# Tuning a minibinder against a Gordonia toxin

The target is the toxin component of a toxin-antitoxin system from Gordonia, or possibly one domain of it. Its binding site combines a strand near the N-terminus with neighboring helices, offering hydrophobic side chains alongside several acidic ones.

Target sequence: MLIDWSSEFDDFLTRLEESAAAGNAVDRLRLDLLLAELQVLADLEEPPVVESATLKRVRQSKRYVVWRVSHPYREGVAVRLIVWFPDDAHVVVALFSGDKARMGDVFYDSVGPRADVAIEAWKRQTETERGEG

The starting binder, 90 residues long: RVSREFRKLFYNVILLAGKYFGNNKEFIELIELASELIRKYDKKGSSKERREDLKRAFKELKEFFERNSGKASEAAIKLIDAILEILDKD

This is the structural model for those sequences.
């Protein structure tokens, strides 16, 4: 599938790339793990129906069907990528990412409202680009 | 800096084609060249010379996919054409 992303994710990725390039070893590891998670999404032929080890439902999100991508256990880091599959199913939208090892369970407390905001923003931007332009 | 749309297209080329060409020396060199030119563009800003360097790099990458045909290459070519369109507008 093709990868699209929110402005929030774009900012996150840019800052992570800059930190890794500046020599931050932990952020380099986080970037490598994030790229591997993006590769999982790129390899999908269609949106998931059932959960897997790397791709699970976000139960805190009620308005939209939202998924999270994870990597195999690594001590000290837990990069999570929150994604949404639009009805068209030709793209997957990366909404935001974070390190659960740093934030703990608090990461998920805000996921529902945060995903709603990111999805609505993406829809407005995409409809403008796909409108009568 | 290159636009968000440009960055998304480039990442999709890497993710789409890297599965099939990730061990191909020519592919790796072309991706590394494009990445270096993007970094220079991001650091020093837009110029006619830097835009032409980017166009040349992406045209060479497109030619690589034309020589190495397949479904992944066809999809990558569409993404590169979109990148070249962005560069032509600027």
């Amino acid at each position: 599938m093709l990868i699209d992303w929110s402005s929030e994710f774009d900012d996150f990725l840019t800052r992570l790339e800059e930190s890794a390039a500046a020599g931050n070893a932990v952020d380099r590891l986080r970037l490598d793990l994030l790229l591997a998670e993006l590769q999982v999404l790129a390899d999908l032929e269609e949106p998931p129906v059932v959960e897997s080890a790397t791709l699970k439902r976000v139960r805190q999100s009620k308005r939209y069907v939202v998924w999270r991508v994870s990597h195999p256990y690594r001590e000290g880091v837990a990069v999570r990528l929150i994604v949404w599959f639009p009805d068209d199913a030709h793209v997957v939208v990366a909404l935001f990412s974070g390190d659960k090892a740093r934030m703990g369970d608090v990461f998920y407390d805000s996921v529902g409202p945060r995903a709603d905001v990111a999805i609505e923003a993406w829809k407005r931007q995409t409809e403008t680009e796909r409108g009568e332009g | 800096r290159v636009s968000r749309e440009f960055r998304k297209l480039f990442y999709n080329v890497i993710l789409l084609a890297g599965k099939y060409f990730g061990n191909n020396k020519e592919f790796i060199e072309l991706i590394e060249l494009a990445s270096e030119l993007i970094r220079k563009y991001d650091k020093k800003g837009s110029s006619k010379e830097r835009r032409e360097d980017l166009k040349r790099a992406f045209k060479e990458l497109k030619e690589f996919f034309e020589r190495n045909s397949g479904k992944a290459s066809e999809a990558a070519i569409k993404l590169i054409d979109a990148i070249l369109e962005i560069l032509d507008k600027d």

All structures and binding outcomes here are computed, and none has been checked by experiment.

The binder works mainly through its first helix. Its Arg4, Arg7, Lys8 and Tyr11 gather around target Trp5, with salt bridges from Arg7 to target Glu17 and from Lys8 to target Asp4. Further along, Asn12 meets the target strand, and Leu15 rests against target Leu38 and Gln39.

Each candidate is built from the incumbent, meaning the best design so far, and compared with it. All changes are in the binder, and target residues are labeled as such.

## Candidate 1: aspartate in place of Tyr11, glycine in place of Leu79

The binder with these changes should bind far less avidly than the incumbent. Tyr11 lies against target Trp5, Leu13 and Leu35 and hydrogen-bonds to target Glu17, while Leu79 contacts target Leu2. The candidate has no reliable docked structure. Aspartate plausibly hurts by removing the ring and bringing negative charge near target Glu17, but glycine could also weaken the binder's fourth helix.

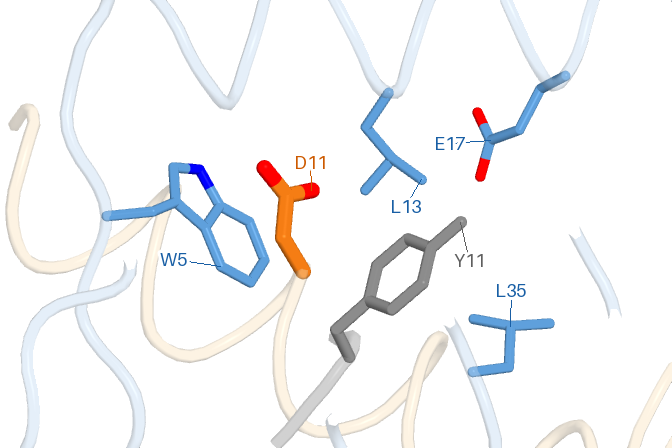
Aspartate in place of Tyr11 near target Trp5, Leu13, Glu17 and Leu35, with the old side chain gray, the new one orange and target residues blue. These views use one predicted model apiece and draw its polar contacts as dashes; the text counts only contacts that most of the models share.

## Candidate 2: threonine in place of Arg1, serine in place of Leu15, isoleucine in place of Leu79

The calculations indicate that this set disfavors complex formation. Ser15 still reaches target Leu38 but loses leucine's packing and backbone hydrogen bond with target Gln39. Ile79 lets go of target Leu2, Thr1 makes no lasting contact, and Arg4 comes off target Trp5. Reduced hydrophobic contact is a likely cost, though no change is isolated.

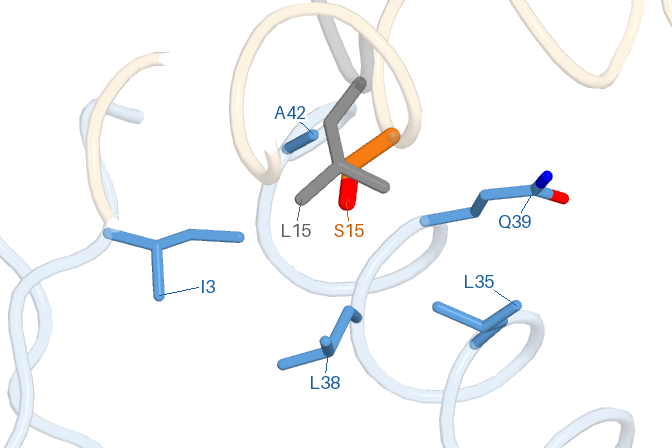
Serine in place of Leu15, with target Leu35, Leu38 and Gln39.

## Candidate 3: lysine in place of Arg1, glutamine in place of Asn12, isoleucine in place of Leu15

These changes seem to diminish predicted affinity. Asn12 sits against target Leu2 and Ile3 and hydrogen-bonds to the latter's backbone, whereas glutamine, one methylene longer, only grazes them. Ile15 keeps its packing but loses the backbone hydrogen bond to target Gln39. New salt bridges, including those from Lys1 to target Asp10 and Asp11, apparently cannot compensate.

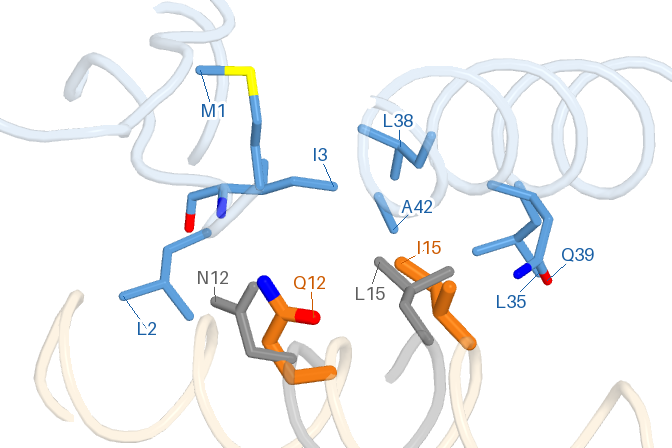
Isoleucine in place of Leu15 and glutamine in place of Asn12, with target Leu2, Ile3, Leu38 and Gln39.

## Candidate 4: methionine in place of Tyr11, threonine in place of Leu15, tyrosine in place of Lys19

Scoring this candidate suggests much poorer binding, and no dependable binding mode emerges. Methionine cannot reproduce tyrosine's hydrogen bond to target Glu17, and threonine offers target Leu38 less nonpolar surface than leucine does. Those are likelier causes than losing Lys19, which only brushes target Asp43.

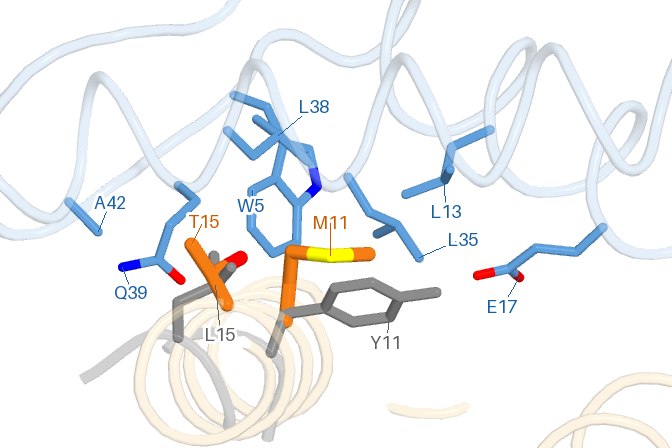
Threonine in place of Leu15 and methionine in place of Tyr11, with target Trp5, Glu17, Leu35 and Leu38.

## Candidate 5: arginine in place of Lys19, aspartate in place of Leu79

With this pair, the binder is expected to bind far less avidly than the incumbent. Arg19 turns a glancing contact with target Asp43 into a salt bridge, but Asp79 gives up leucine's contact with target Leu2. A charge at a hydrophobic position may cost more than the bridge returns, either at the interface or within the binder's fold.

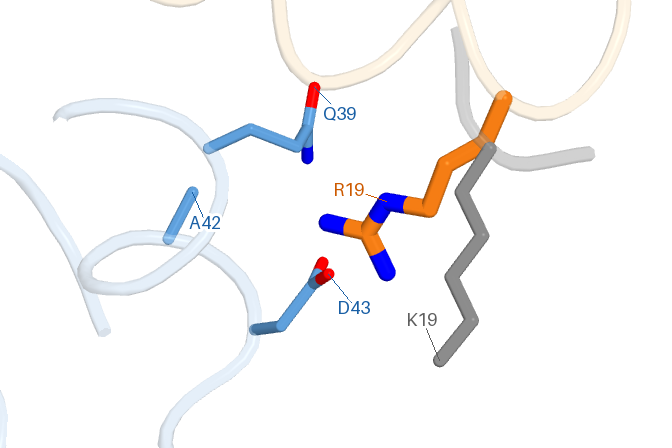
Arginine in place of Lys19, with target Gln39, Ala42 and Asp43.

## Candidate 6: alanine in place of Gly18, valine in place of Ile38, leucine in place of Phe65

By calculation, these changes favor complex formation. Ala18 adds a light touch on target Gln39, while binder positions 38 and 65 have no stable target contact before or after, so the contacts explain little. Alanine may steady the first helix, since it prefers helical geometry more than glycine does. All three changes carry forward into the new incumbent.

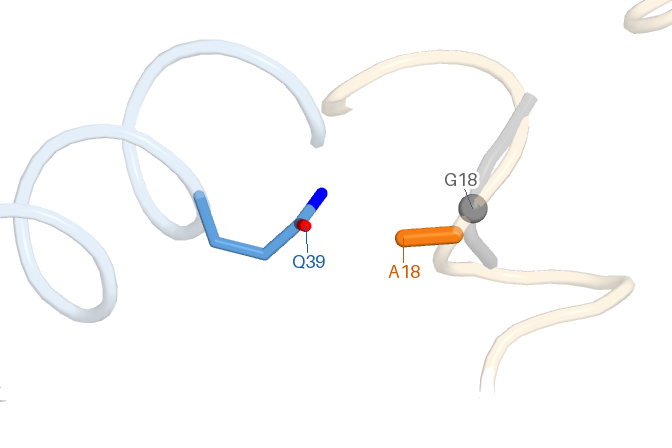
Alanine in place of Gly18, with target Gln39.

## Candidate 7: lysine in place of both Arg4 and Arg7

The two lysines seem to enhance modelled affinity. Lys7 keeps arginine's contact with target Trp5 and its salt bridge to target Glu17, then adds packing against target Leu13 and a hydrogen bond to target Thr14. Lys4 stays against target Asp10, though without the salt bridge Arg4 makes there in the incumbent or its contact with target Ser7.

Position 7 looks like the source of the gain, with lysine's methylenes along hydrophobic residues and its compact amine reaching polar partners. That is an inference, because the changes arrive together. Both carry forward into the new incumbent.

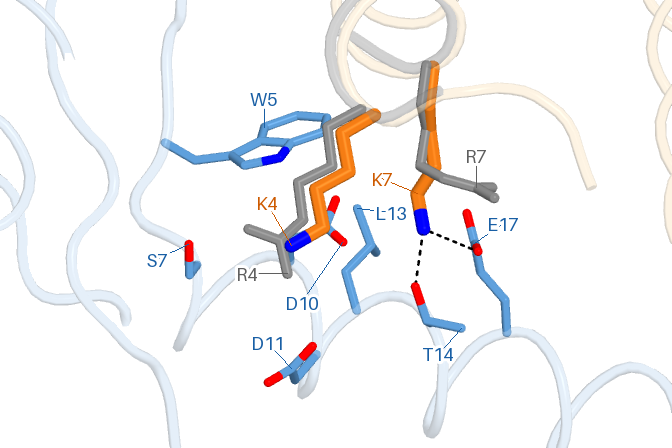
Lysine in place of Arg7 and Arg4, with target Trp5, Asp10, Leu13, Thr14 and Glu17.

## Candidate 8: arginine in place of Lys7, leucine in place of Arg39

Scoring this pair suggests poorer binding. Arg7 keeps the polar links to target Thr14 and Glu17 and adds a salt bridge to target Asp10, but it no longer lies against target Trp5 and Leu13. Binder Arg1 also loses a salt bridge that it makes to target Glu18 in the incumbent. Leu39 stays off the interface. Packing at position 7 may matter more than an extra charge pair.

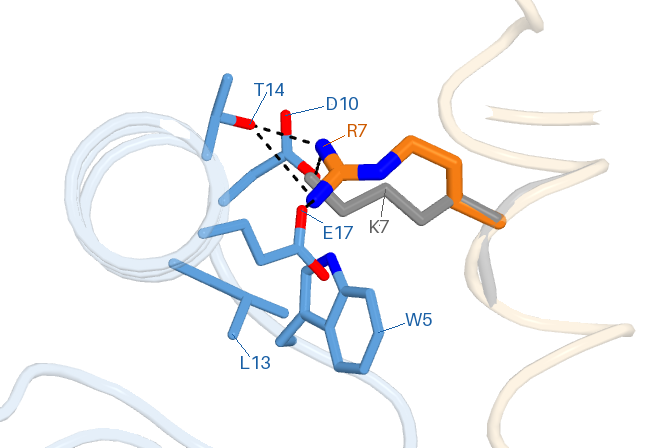
Arginine in place of Lys7, with target Trp5, Asp10, Leu13, Thr14 and Glu17.

## Candidate 9: arginine in place of Lys19, isoleucine in place of Lys43, arginine in place of Lys59

This binder should bind about as avidly as the incumbent. Arg19 makes fuller contact with target Asp43 than lysine does, while binder positions 43 and 59 have no steady partner on the target either way. The added contact brings no evident benefit, and the incumbent stays.

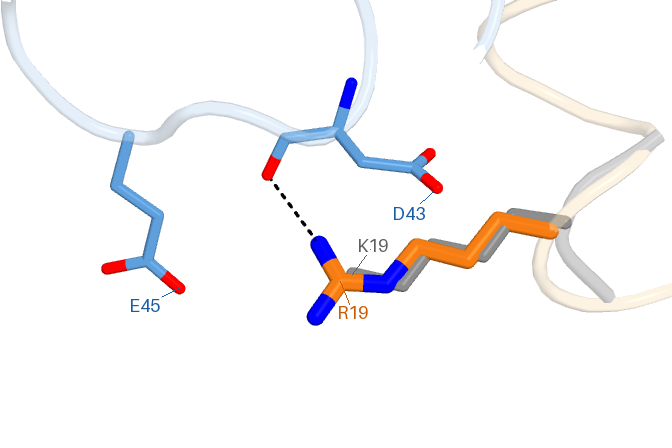
Arginine in place of Lys19, with target Asp43 and Glu45.

## Candidate 10: isoleucine in place of Lys4, alanine in place of Ser35, proline in place of Lys71

The calculations indicate that this set is roughly neutral toward complex formation. Ile4 keeps contact with target Asp10 and adds target Trp5, while the other two positions remain off the interface. Lys7 gains a salt bridge to target Asp10, and Lys8 a hydrogen bond to the backbone of target Trp5. Position 4 apparently can do without a charge, but these changes are not kept.

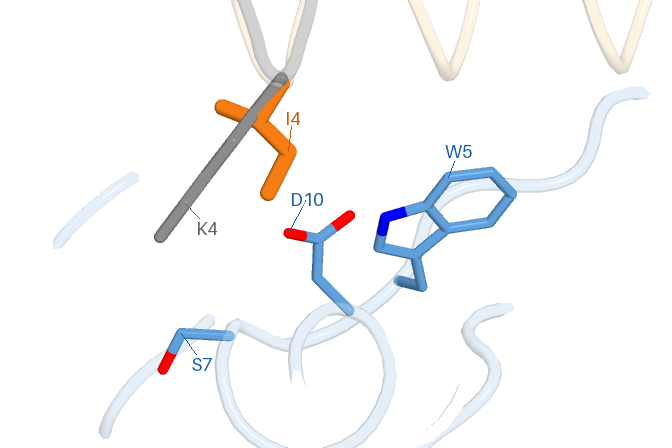
Isoleucine in place of Lys4, with target Trp5, Ser7 and Asp10.

## Candidate 11: leucine in place of Lys4, tryptophan in place of Lys7, tyrosine in place of Lys8

This combination seems to diminish predicted affinity sharply, and the binder cannot be placed with confidence. The changes remove the charges that pair Lys7 with target Glu17 and Lys8 with target Asp4. Two bulky rings may also crowd target Trp5, where flexible lysines fit.

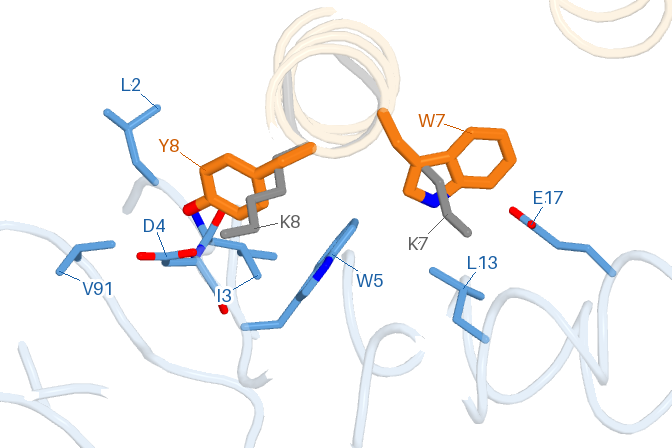
Tryptophan in place of Lys7 and tyrosine in place of Lys8, laid onto the earlier design's pose, with target Asp4, Trp5, Leu13 and Glu17.

## Candidate 12: arginine in place of Lys7, glycine in place of Ala18, threonine in place of Ser47

Scoring these changes points to poorer binding. Arg7 retains only the salt bridge to target Glu17, and Gly18 loses the light touch on target Gln39. Thr47 has no lasting target contact, while Tyr11 gains some packing against target Glu17. The result fits a preference for Lys7, although a more flexible first helix could contribute.

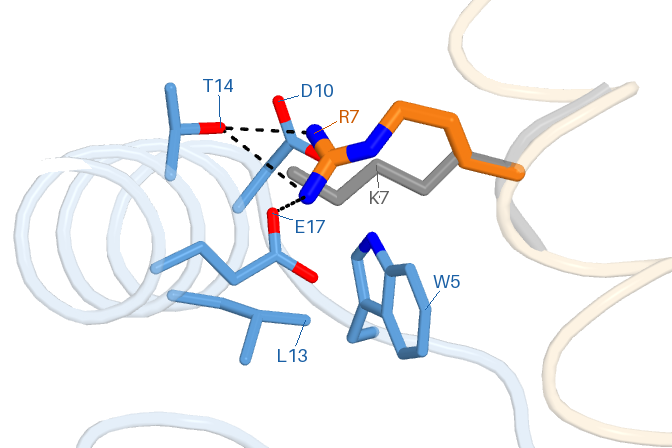
Arginine in place of Lys7, with target Trp5, Leu13, Thr14 and Glu17.

## Candidate 13: valine in place of Lys7, alanine in place of Leu16, isoleucine in place of Ala18

The resulting binder should bind far less avidly than the incumbent. Val7 still meets target Trp5 but loses target Leu13, Thr14 and Glu17, as one might expect of a short, nonpolar side chain. Ala16 drops a faint contact with target Leu2, and Ile18, like alanine, only skims target Gln39. Lys4 and Lys19 gain salt bridges while Arg1 loses its own. Besides the lost contacts, two beta-branched residues may destabilize the helix.

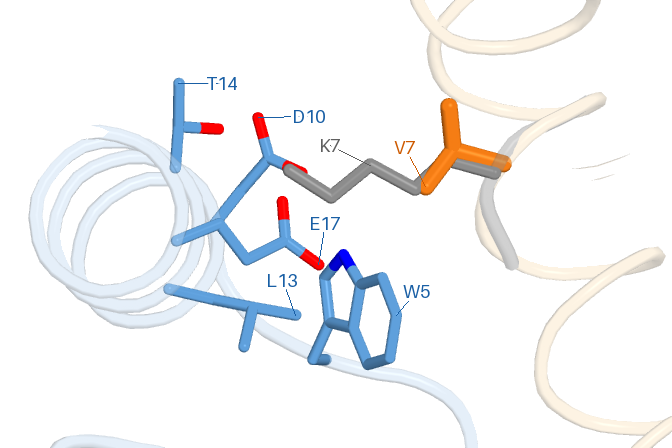
Valine in place of Lys7, with target Trp5, Leu13, Thr14 and Glu17.

## Candidate 14: phenylalanine in place of Lys8, valine in place of both Asn12 and Leu16

In the calculations, this set strongly disfavors complex formation and yields no trustworthy docked structure. All three original residues face the target strand. Phenylalanine cannot form Lys8's salt bridge with target Asp4, and valine lacks the amide with which Asn12 can bond to the backbone of target Ile3. The strand probably needs polar partners despite its hydrophobic side chains.

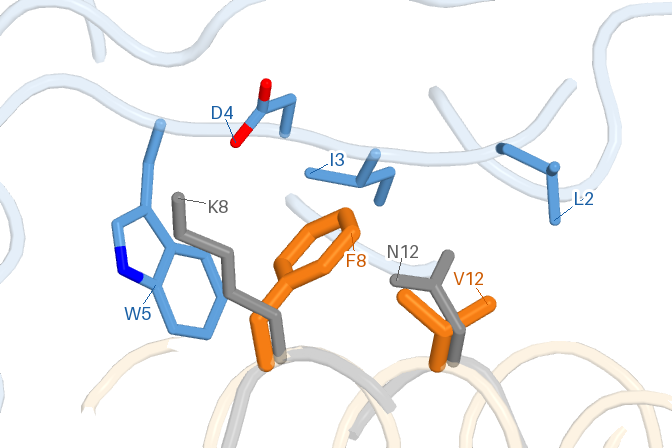
Phenylalanine in place of Lys8 and valine in place of Asn12, laid onto the earlier design's pose, with target Leu2, Ile3, Asp4 and Trp5.

## Candidate 15: arginine in place of Lys19, glutamine in place of Asp42

This pair appears to lower predicted affinity. Like lysine, Arg19 only grazes target Gln39 and Asp43, and binder position 42 stays off the interface. Arg1 loses its salt bridge to target Glu18, but contacts at the changed positions do not explain the decline.

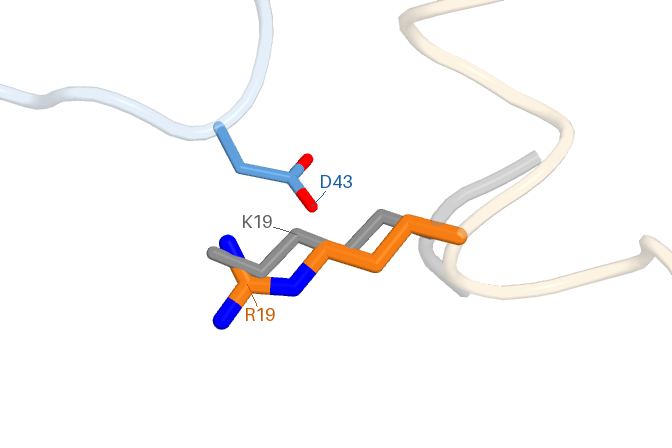
Arginine in place of Lys19, with target Asp43.

## Candidate 16: tryptophan in place of Asn12, phenylalanine in place of Leu15, isoleucine in place of Lys19

Scoring this trio suggests much poorer binding, with no credible arrangement of the complex. Asn12 and Leu15 fit against the target's strand and helix respectively, while Lys19 is peripheral. The larger rings may simply not fit, and tryptophan is unlikely to preserve the hydrogen bond to target Ile3.

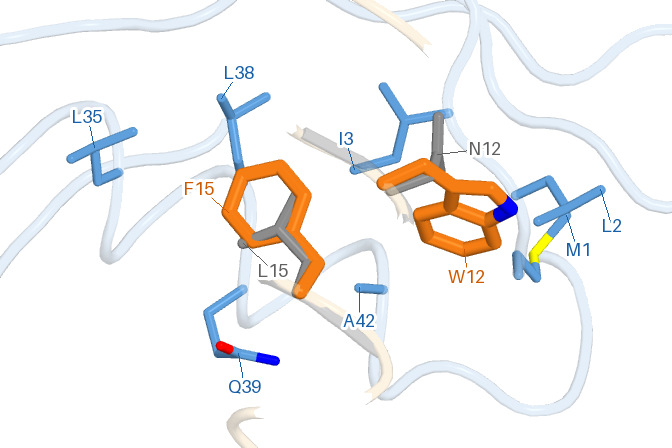
Phenylalanine in place of Leu15 and tryptophan in place of Asn12, laid onto the earlier design's pose, with target Leu2, Ile3, Leu38 and Gln39.

## Candidate 17: leucine in place of Lys4, arginine in place of both Lys8 and Lys19

This binder is expected to bind less avidly than the incumbent. Leu4 keeps target Asp10 and adds target Ser7. Arg8 reproduces lysine's contacts with target Asp4 and Trp5, salt bridge included, and Arg19 settles against target Asp43. These contacts offer no clear reason for the drop.

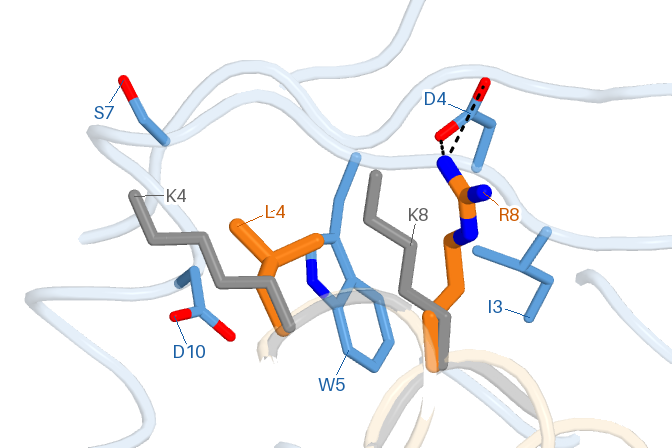
Arginine in place of Lys8 and leucine in place of Lys4, with target Asp4, Trp5, Ser7 and Asp10.

## The final design

The best design overall is candidate 7, which has a confidently modelled interface and is predicted to bind better than the start. It carries lysine in place of Arg4 and Arg7, alanine in place of Gly18, valine in place of Ile38 and leucine in place of Phe65.

Final sequence: RVSKEFKKLFYNVILLAAKYFGNNKEFIELIELASELVRKYDKKGSSKERREDLKRAFKELKEFLERNSGKASEAAIKLIDAILEILDKD

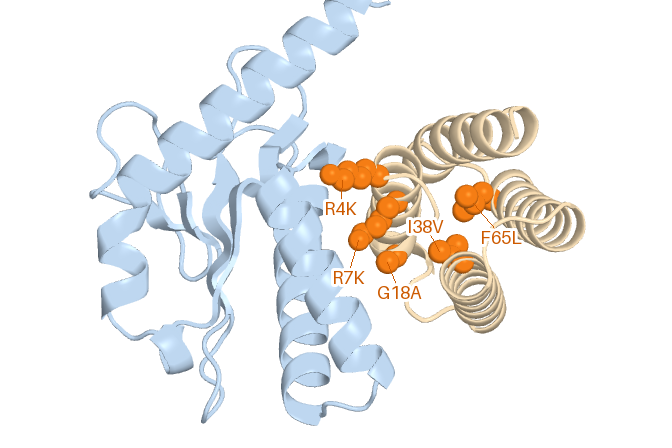
The whole final complex, with the target pale blue, the binder pale orange and side chains that differ from the start as orange spheres.

## What this target wants from a binder

The predictions favor one helix whose residues combine packing with a polar interaction. Lys7 lies along target Trp5 and Leu13 while reaching target Thr14 and Glu17, and Lys8 covers target Trp5 while pairing with target Asp4. Tyr11 supplies a ring for the hydrophobic patch and a hydroxyl for target Glu17. Asn12 offers a short amide to the target strand's backbone, and Leu15 a medium-sized aliphatic group to target Leu38 and Gln39.

Around that core, the favored design has alanine at position 18 and leucine at 79. Position 4 seems more tolerant, and extra contact from position 19 to target Asp43 brings no predicted gain.

Every candidate bundles changes, so single-position preferences remain inferences. With that caveat, the predictions argue against arginine or valine at position 7, bulky aromatics at 7, 8, 12 or 15, acids at 11 or 79, and giving up core packing or hydrogen bonds for peripheral salt bridges.